# A Nanobody Against Ribosomal Protein uL18

Target, bacterial large ribosomal subunit protein uL18: MNDKKQSRLRRARKARSSMRRKGVSRLCVFRTPRHIYAQIIQPTEAGDRVVASASTLDESLRGQGATGNAQAAERVGTLLAERGKQAGVTQVAFDRSGFKYHGRVKALADAARAGGLEF

Starting nanobody: DVQLVESGGGLVQPGGSLRLSCAYSGSFDSLLRVDWYRQAPGKERELVAGIAAYSTNYADSTNYADSVKGRFTISRDSAKNTVYLQMNSLKPEDTAVYYCNAAVVIGGEAYEYWGQGTQVTVSS

Co-folded model of the target and the binder:
């Protein structure tokens, strides 16, 4: 049985429960080998709502080189911050979904913070 | 498992219209985005149009390749778990196999899935 998967899921559930209790929007990062995706999710009584998103598949980010590296993640973070502010959300809690804070995830988060998101 | 099924392809005359459907099913936490790609004979697969998950406005975030802007419209019906590609003013250059690609979250991780493709042929 995969203890790493169970531990990751447990960590993710605990973090999500805390953020829901506070009513704060979340910055969530997801990745595949080729692409990185980010969302700002706002909790509501009807469930979670995605209020902003960005990824290496966005038109404004296409053609700017490789999509699976830290530089690409930086561009996604910058774009997400712009869209989050346009949606009226600047304060977020960072939800790593149990992944370690390094590499592409860190690059995205640093760029999002530099772009004006507070976390 | 997530499954994607394309439909709506066929033979059409230049200037005609087709609507492609990508029906998605399976267990997943959230849908991140759906993209339509196409591959013409002897060419590499290229992005045609994409739709990202819900934003704060009334419509999802969409994007288009320059070659289809103004002619193609991507949309989705979440009640039917289907993404549509409305293709108007079709040209012979639009002839290709069209594929849908979905990025979804399962257990906190993102995964990409591909459909089998649907043929679109534009000729007199």
């Amino acid at each position: 049985m995969n203890d790493k998967k169970q531990s990751r899921l447990r960590r993710a559930r605990k973090a999500r429960s805390s953020m829901r209790r506070k009513g704060v929007s979340r910055l969530c990062v997801f990745r595949t080998p080729r692409h990185i995706y980010a969302q700002i999710i706002q909790p509501t009584e009807a469930g979670d709502r995605v209020v902003a998103s960005a990824s290496t598949l966005d038109e404004s980010l296409r053609g700017q080189g490789a999509t699976g590296n830290a530089q690409a993640a930086e561009r996604v973070g910058t774009l997400l911050a712009e869209r989050g502010k346009q949606a009226g959300v600047t304060q977020v809690a960072f939800d790593r979904s149990g992944f370690k804070y390094h590499g592409r995830v860190k690059a995205l988060a640093d760029a999002a913070r530099a772009g004006g998101l507070e976390f | 498992d997530v499954q994607l099924v394309e439909s709506g392809g066929g033979l059409v005359q230049p200037g005609g219209s087709l609507r492609l459907s990508c029906a998605y099913s399976g267990s997943f936490d959230s849908l991140l985005r759906v993209d339509w790609y196409r591959q013409a004979p002897g060419k590499e697969r290229e992005l045609v149009a994409g739709i990202a998950a819900y934003s704060t406005n009334y419509a999802d975030s969409t994007n288009y390749a320059d070659s289809v802007k103004g002619r193609f419209t991507i949309s989705r019906d979440s009640a039917k778990n289907t993404v549509y590609l409305q293709m108007n003013s079709l040209k012979p250059e639009d002839t290709a196999v069209y594929y849908c690609n979905a990025a979804v979250v399962i257990g906190g991780e993102a995964y990409e899935y591909w459909g089998q493709g649907t043929q679109v042929t534009v000729s007199s």

The site centres on the target's β-strands. The binder's CDR1 and CDR3 loops cover target Phe30 and Tyr37, CDR2 lies beside target Val50, and the framework meets target Glu59. Numbering is sequential along each chain and follows no antibody scheme.

All structures and outcomes here are computed predictions, untested by experiment. Each variant is built on the current lead, initially the starting nanobody.

## L32V/A52N/V105F

Variant L32V/A52N/V105F is predicted to bind far more loosely than the current lead. Binder Leu32 originally rests against target Phe30, Tyr37 and Gln39, Val105 shares target Phe30, and Ala52 grazes target Ser53. The variant has no reliable pose; shortening one side chain and enlarging another may spoil their joint fit.

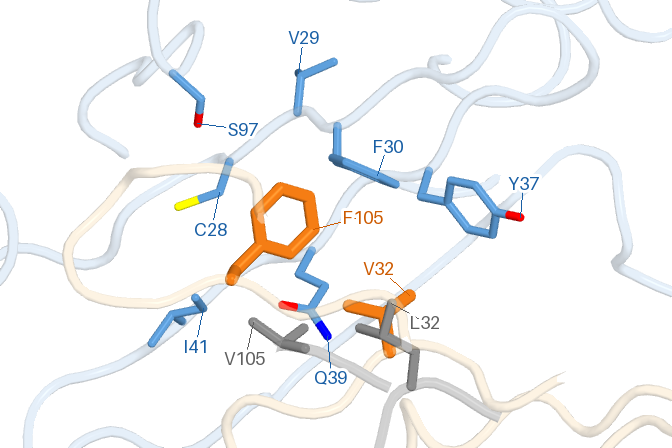
L32V and V105F near target Phe30, Tyr37 and Gln39, with old side chains gray, new ones orange and target residues blue. Throughout, dashed lines are the polar contacts of just the one model drawn; only those that persist from model to model count as bonds in the text.

## A103N/G107D/E112M

The A103N/G107D/E112M variant should bind much less tightly. In the lead, binder Ala103 and Glu112 meet target Tyr37 by packing and hydrogen bonding respectively, while the Gly107 backbone bonds to target Arg8. No convincing complex forms, and any of the changes could be responsible.

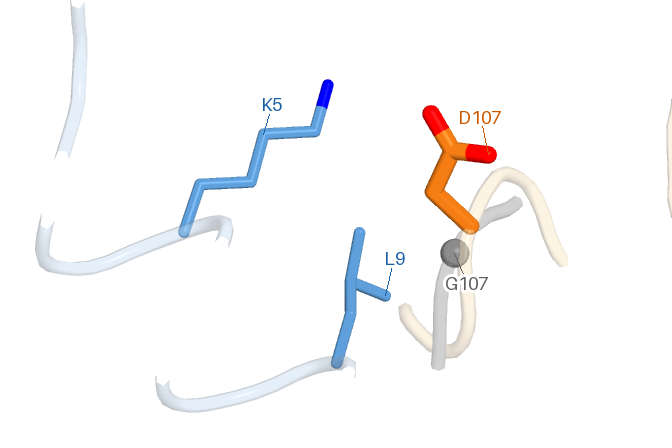
G107D, laid onto the earlier pose, near target Lys5 and Leu9.

## L32P/S55D

If the binder takes on L32P/S55D, its predicted engagement is impaired. Binder Ser55 only brushes target Val50, so losing Leu32 from the target's aromatic rings seems the likelier cause, although the new pose is uncertain.

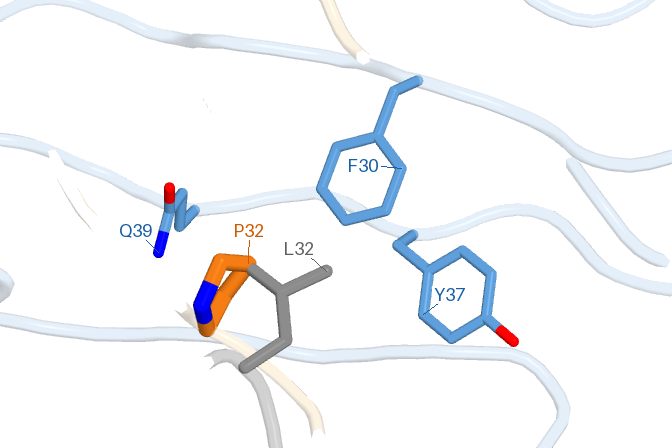
L32P beside target Phe30, Tyr37 and Gln39.

## V105M/E109Q/E112Y

With V105M/E109Q/E112Y, modelled affinity falls sharply. The changes lengthen the side chain on target Phe30, neutralize the partner of target Arg8 and replace the carboxylate bonded to target Tyr37. Without a dependable pose, their effects remain unresolved.

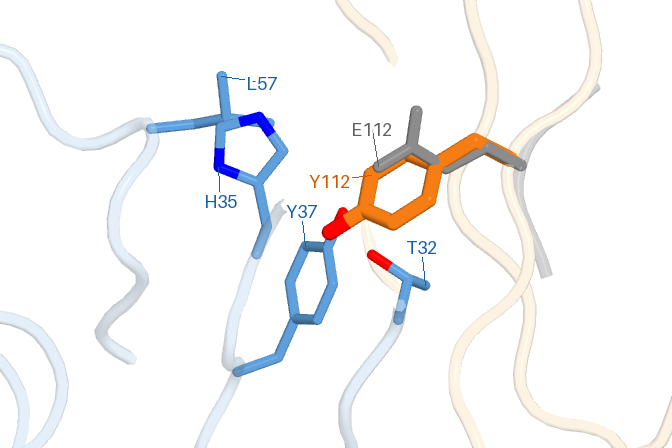
E112Y, laid onto the earlier pose, near target Thr32, His35 and Tyr37.

## L31F/D35K

Predicted binding with L31F/D35K worsens greatly, and the binder finds no clear placement. Binder Leu31 and Asp35 scarcely reach target Gln39 and Leu57 respectively, so direct contacts do not explain the loss.

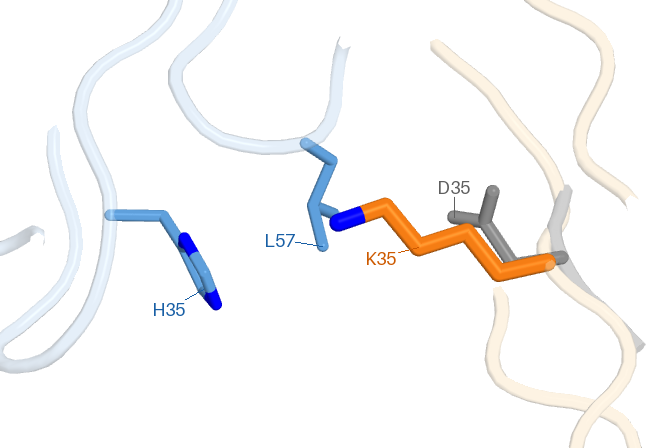
D35K, laid onto the earlier pose, near target His35 and Leu57.

## S30R/Y54D

Variant S30R/Y54D is predicted to bind more tightly and becomes the current lead. Where serine has no lasting contact, binder Arg30 hydrogen-bonds to target Gln39 and lies against Ile41. Its reach may compensate for the like charge of nearby target Arg26.

Binder position 54 moves from target Val50 to Ala52, and binder Tyr58 gains contacts with target Arg83 and Gln86. Neither change can be credited alone.

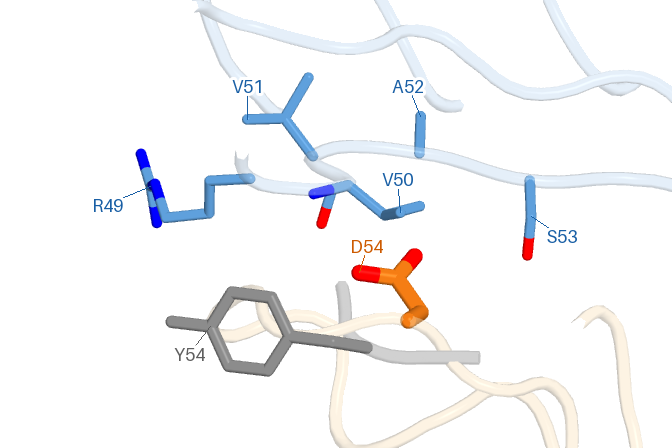
Y54D beside target Val50, Ala52 and Ser53.

## D54I/G108N

The D54I/G108N variant should bind more tightly still, and both changes are carried forward. Binder Ile54 meets target Ser53 in place of Ala52. Binder Asn108 rests on target Ala12, whereas glycine only skims the surface. Binder Glu112 also gains a hydrogen bond to target Thr32. Together these contacts apparently outweigh the loss of binder Tyr58's hold on target Arg83 and Gln86.

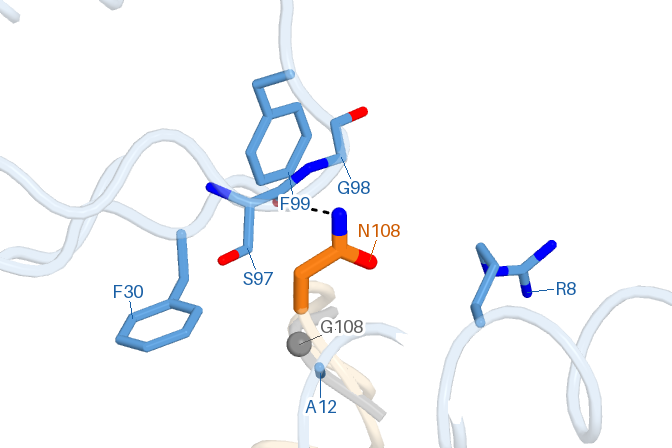
G108N near target Ala12, Phe30 and Ser97, with the old binder laid onto the new pose.

## V105Y/I106Q

If the binder takes on V105Y/I106Q, its engagement is expected to suffer badly. Binder Val105 sits on target Phe30, while Ile106 has no stable partner. No trustworthy pose emerges, but crowding by tyrosine would fit the earlier losses involving phenylalanine and methionine.

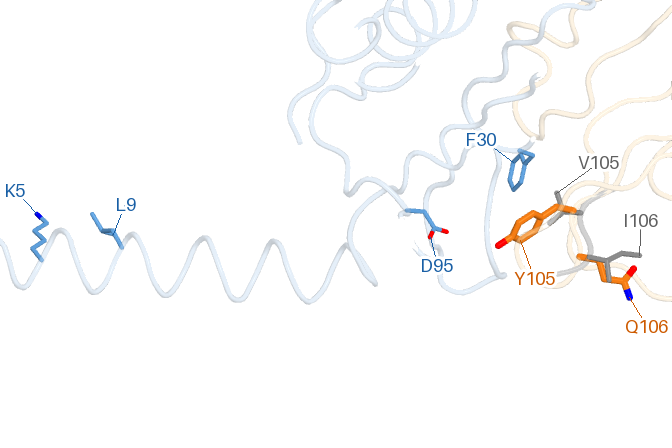
V105Y and I106Q near target Lys5, Leu9 and Phe30.

## L32S/Y111S

With L32S/Y111S, computed affinity drops steeply, leaving no settled pose. Binder Tyr111 merely grazes target Lys5, so suspicion falls on position 32, where a small polar serine is unlikely to replace leucine against target Phe30 and Tyr37.

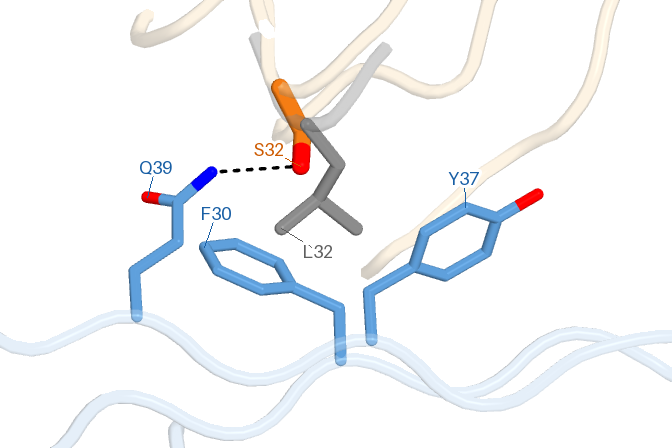
L32S beside target Phe30, Tyr37 and Gln39.

## N108T/Y113A

Predicted binding with N108T/Y113A holds about level, and the lead is unchanged. Binder position 108 trades target Ala12 for Ser97, while position 113 makes no steady contact in either form. Binder Tyr58 gains target Val51, and binder Glu112 pairs with target Arg34, without evident net benefit.

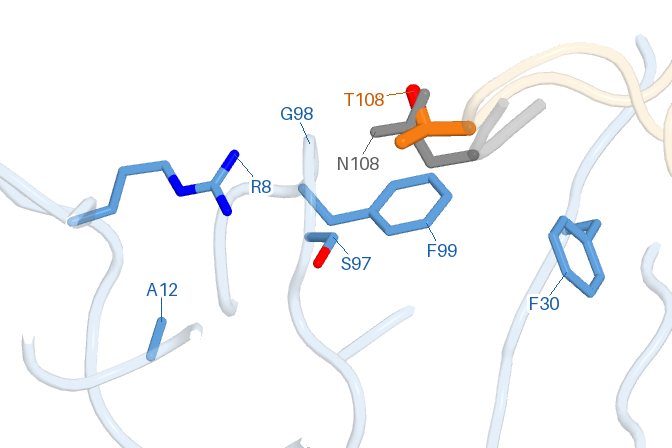
N108T near target Ala12 and Ser97.

## R30Q/G107K

Variant R30Q/G107K is predicted to bind far more loosely and cannot be placed reliably. It removes the arginine that reaches target Gln39 and Ile41, and replaces a glycine near target Leu9. Lysine may be unwelcome beside this basic stretch of the target, but its effect is not isolated.

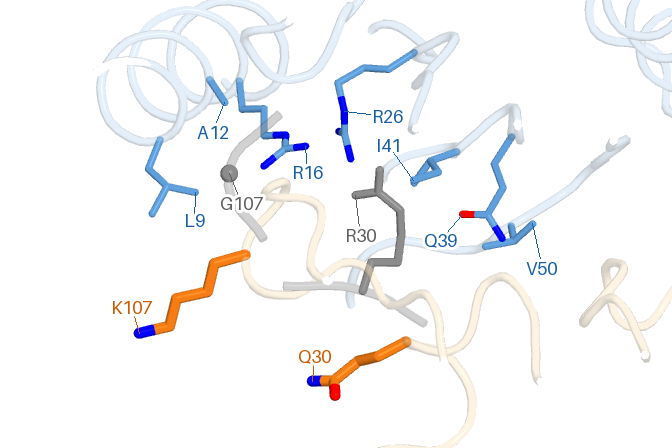
R30Q and G107K with target Leu9, Arg26, Gln39 and Ile41.

## I54G/S55G/A103P

The I54G/S55G/A103P variant should bind more tightly, and it becomes the current lead. Binder Gly54 exchanges isoleucine's packing for a backbone-to-backbone hydrogen bond with target Ser53. Binder Ala53 gains contacts with target Val50 and Ser53, and binder Tyr58 with target Arg49. Binder Pro103 keeps alanine's contact with target Tyr37.

The losses include binder Ser55's hydrogen bonds to target Val50 and binder Glu109's salt bridge to target Arg8. Flexible glycines may let CDR2 settle better along the target strand, though proline could also help by stiffening CDR3.

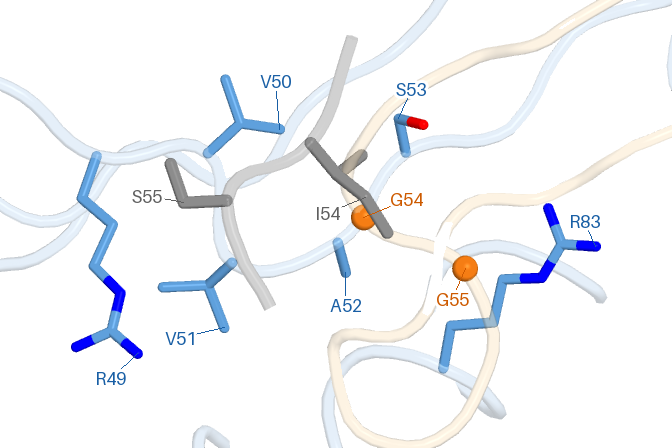
I54G and S55G beside target Arg49, Val50, Ser53 and Arg83.

## L32G/G54R

If the binder takes on L32G/G54R, its modelled engagement is severely impaired, with no credible pose. The leucine covering target Phe30 and Tyr37 disappears, and a bulky arginine replaces the glycine bonded to target Ser53. Either might suffice.

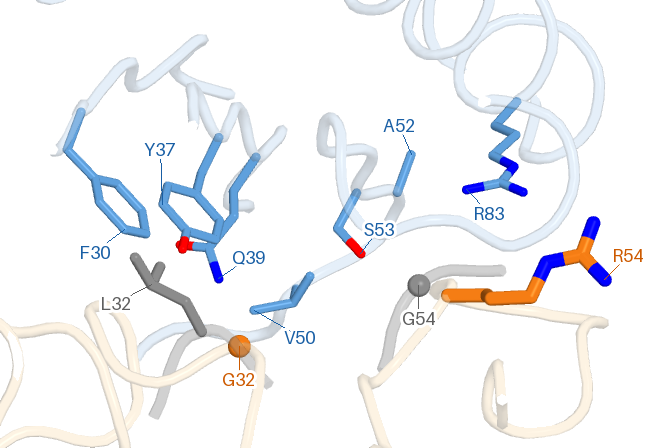
G54R and L32G with target Phe30, Tyr37 and Ser53.

## G54I/E112M

With G54I/E112M, predicted affinity falls a long way, and the pose shifts. Binder Ile54 meets target Arg83 instead of bonding to Ser53, and binder Ala53 loses its strand contacts. Binder Met112 cannot keep glutamate's salt bridge to target Arg34. Isoleucine appears in an earlier lead, so any harm it does probably depends on its surroundings.

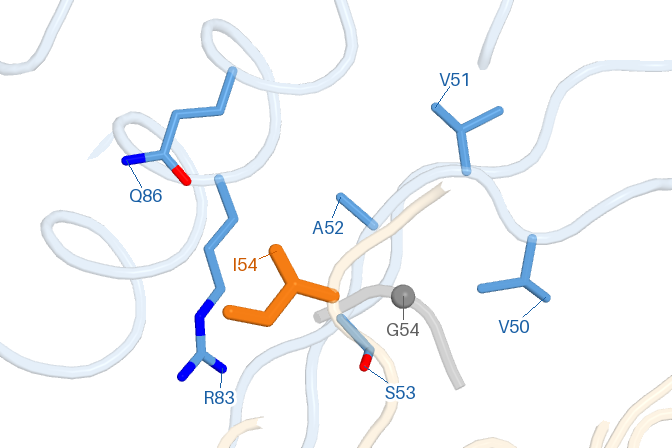
G54I near target Ser53, Arg83 and Gln86.

## G54F/V105I/N108G

Computed binding with G54F/V105I/N108G worsens greatly. Binder Phe54 hardly reaches target Ser53, Gly108 gives up packing against target Ser97, and Ile105 retains target Phe30. Binder Ala53 and Tyr58 also lose contacts, and gains at target Lys5 and Arg8 do not compensate. A disturbed CDR2 is a plausible cause.

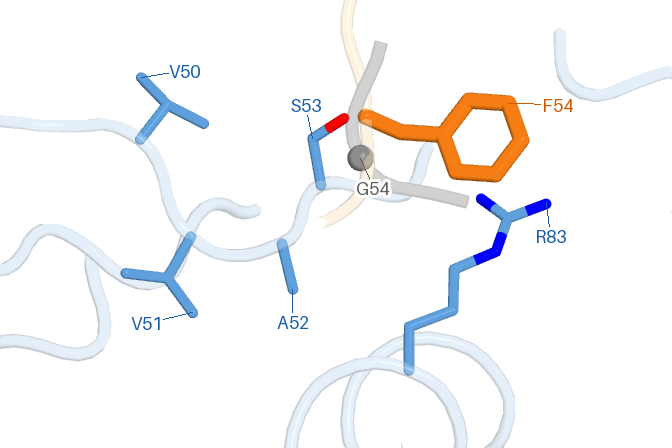
G54F beside target Val50, Ser53 and Arg83.

## The final design: S30R/Y54G/S55G/A103P/G108N

The best design is the lead established by I54G/S55G/A103P, which retains S30R and G108N. It is predicted to bind far better than the starting nanobody, with a confidently modelled interface.

Final sequence: DVQLVESGGGLVQPGGSLRLSCAYSGSFDRLLRVDWYRQAPGKERELVAGIAAGGTNYADSTNYADSVKGRFTISRDSAKNTVYLQMNSLKPEDTAVYYCNAPVVIGNEAYEYWGQGTQVTVSS

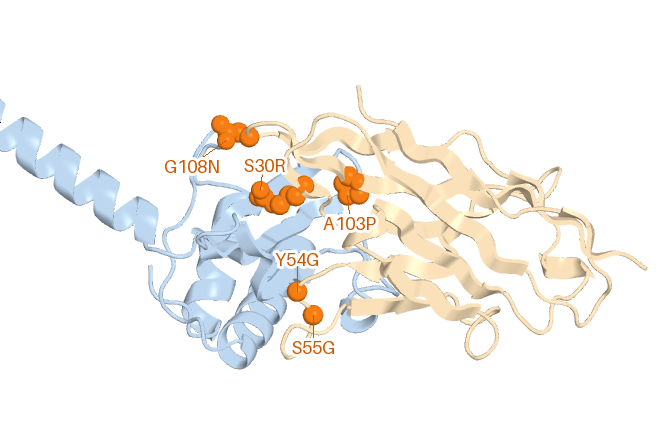
The final complex, with the target pale blue, the binder pale orange and side chains that differ from the start as orange spheres.

## What uL18 wants from a binder

The predictions favor a closely fitted nonpolar surface over target Phe30 and Tyr37: leucine at binder position 32, valine at 105, and compact proline or alanine at 103. Around it, they favor long charged side chains, with binder Arg30 reaching target Gln39, Glu112 pairing with target Arg34, and Lys69, never varied, pairing with target Glu59. Asparagine or threonine suits binder position 108.

Along the target strand from Arg49 to Ser53, they favor a glycine-rich CDR2 that offers backbone hydrogen bonds, supported by packing from binder Ala53 and Tyr58.

They disfavor variants that shrink binder Leu32, enlarge Val105, charge Gly107, replace Glu112 with an uncharged residue, or restore bulk at Gly54. Because every variant combines changes, these preferences are inferences from recurring patterns.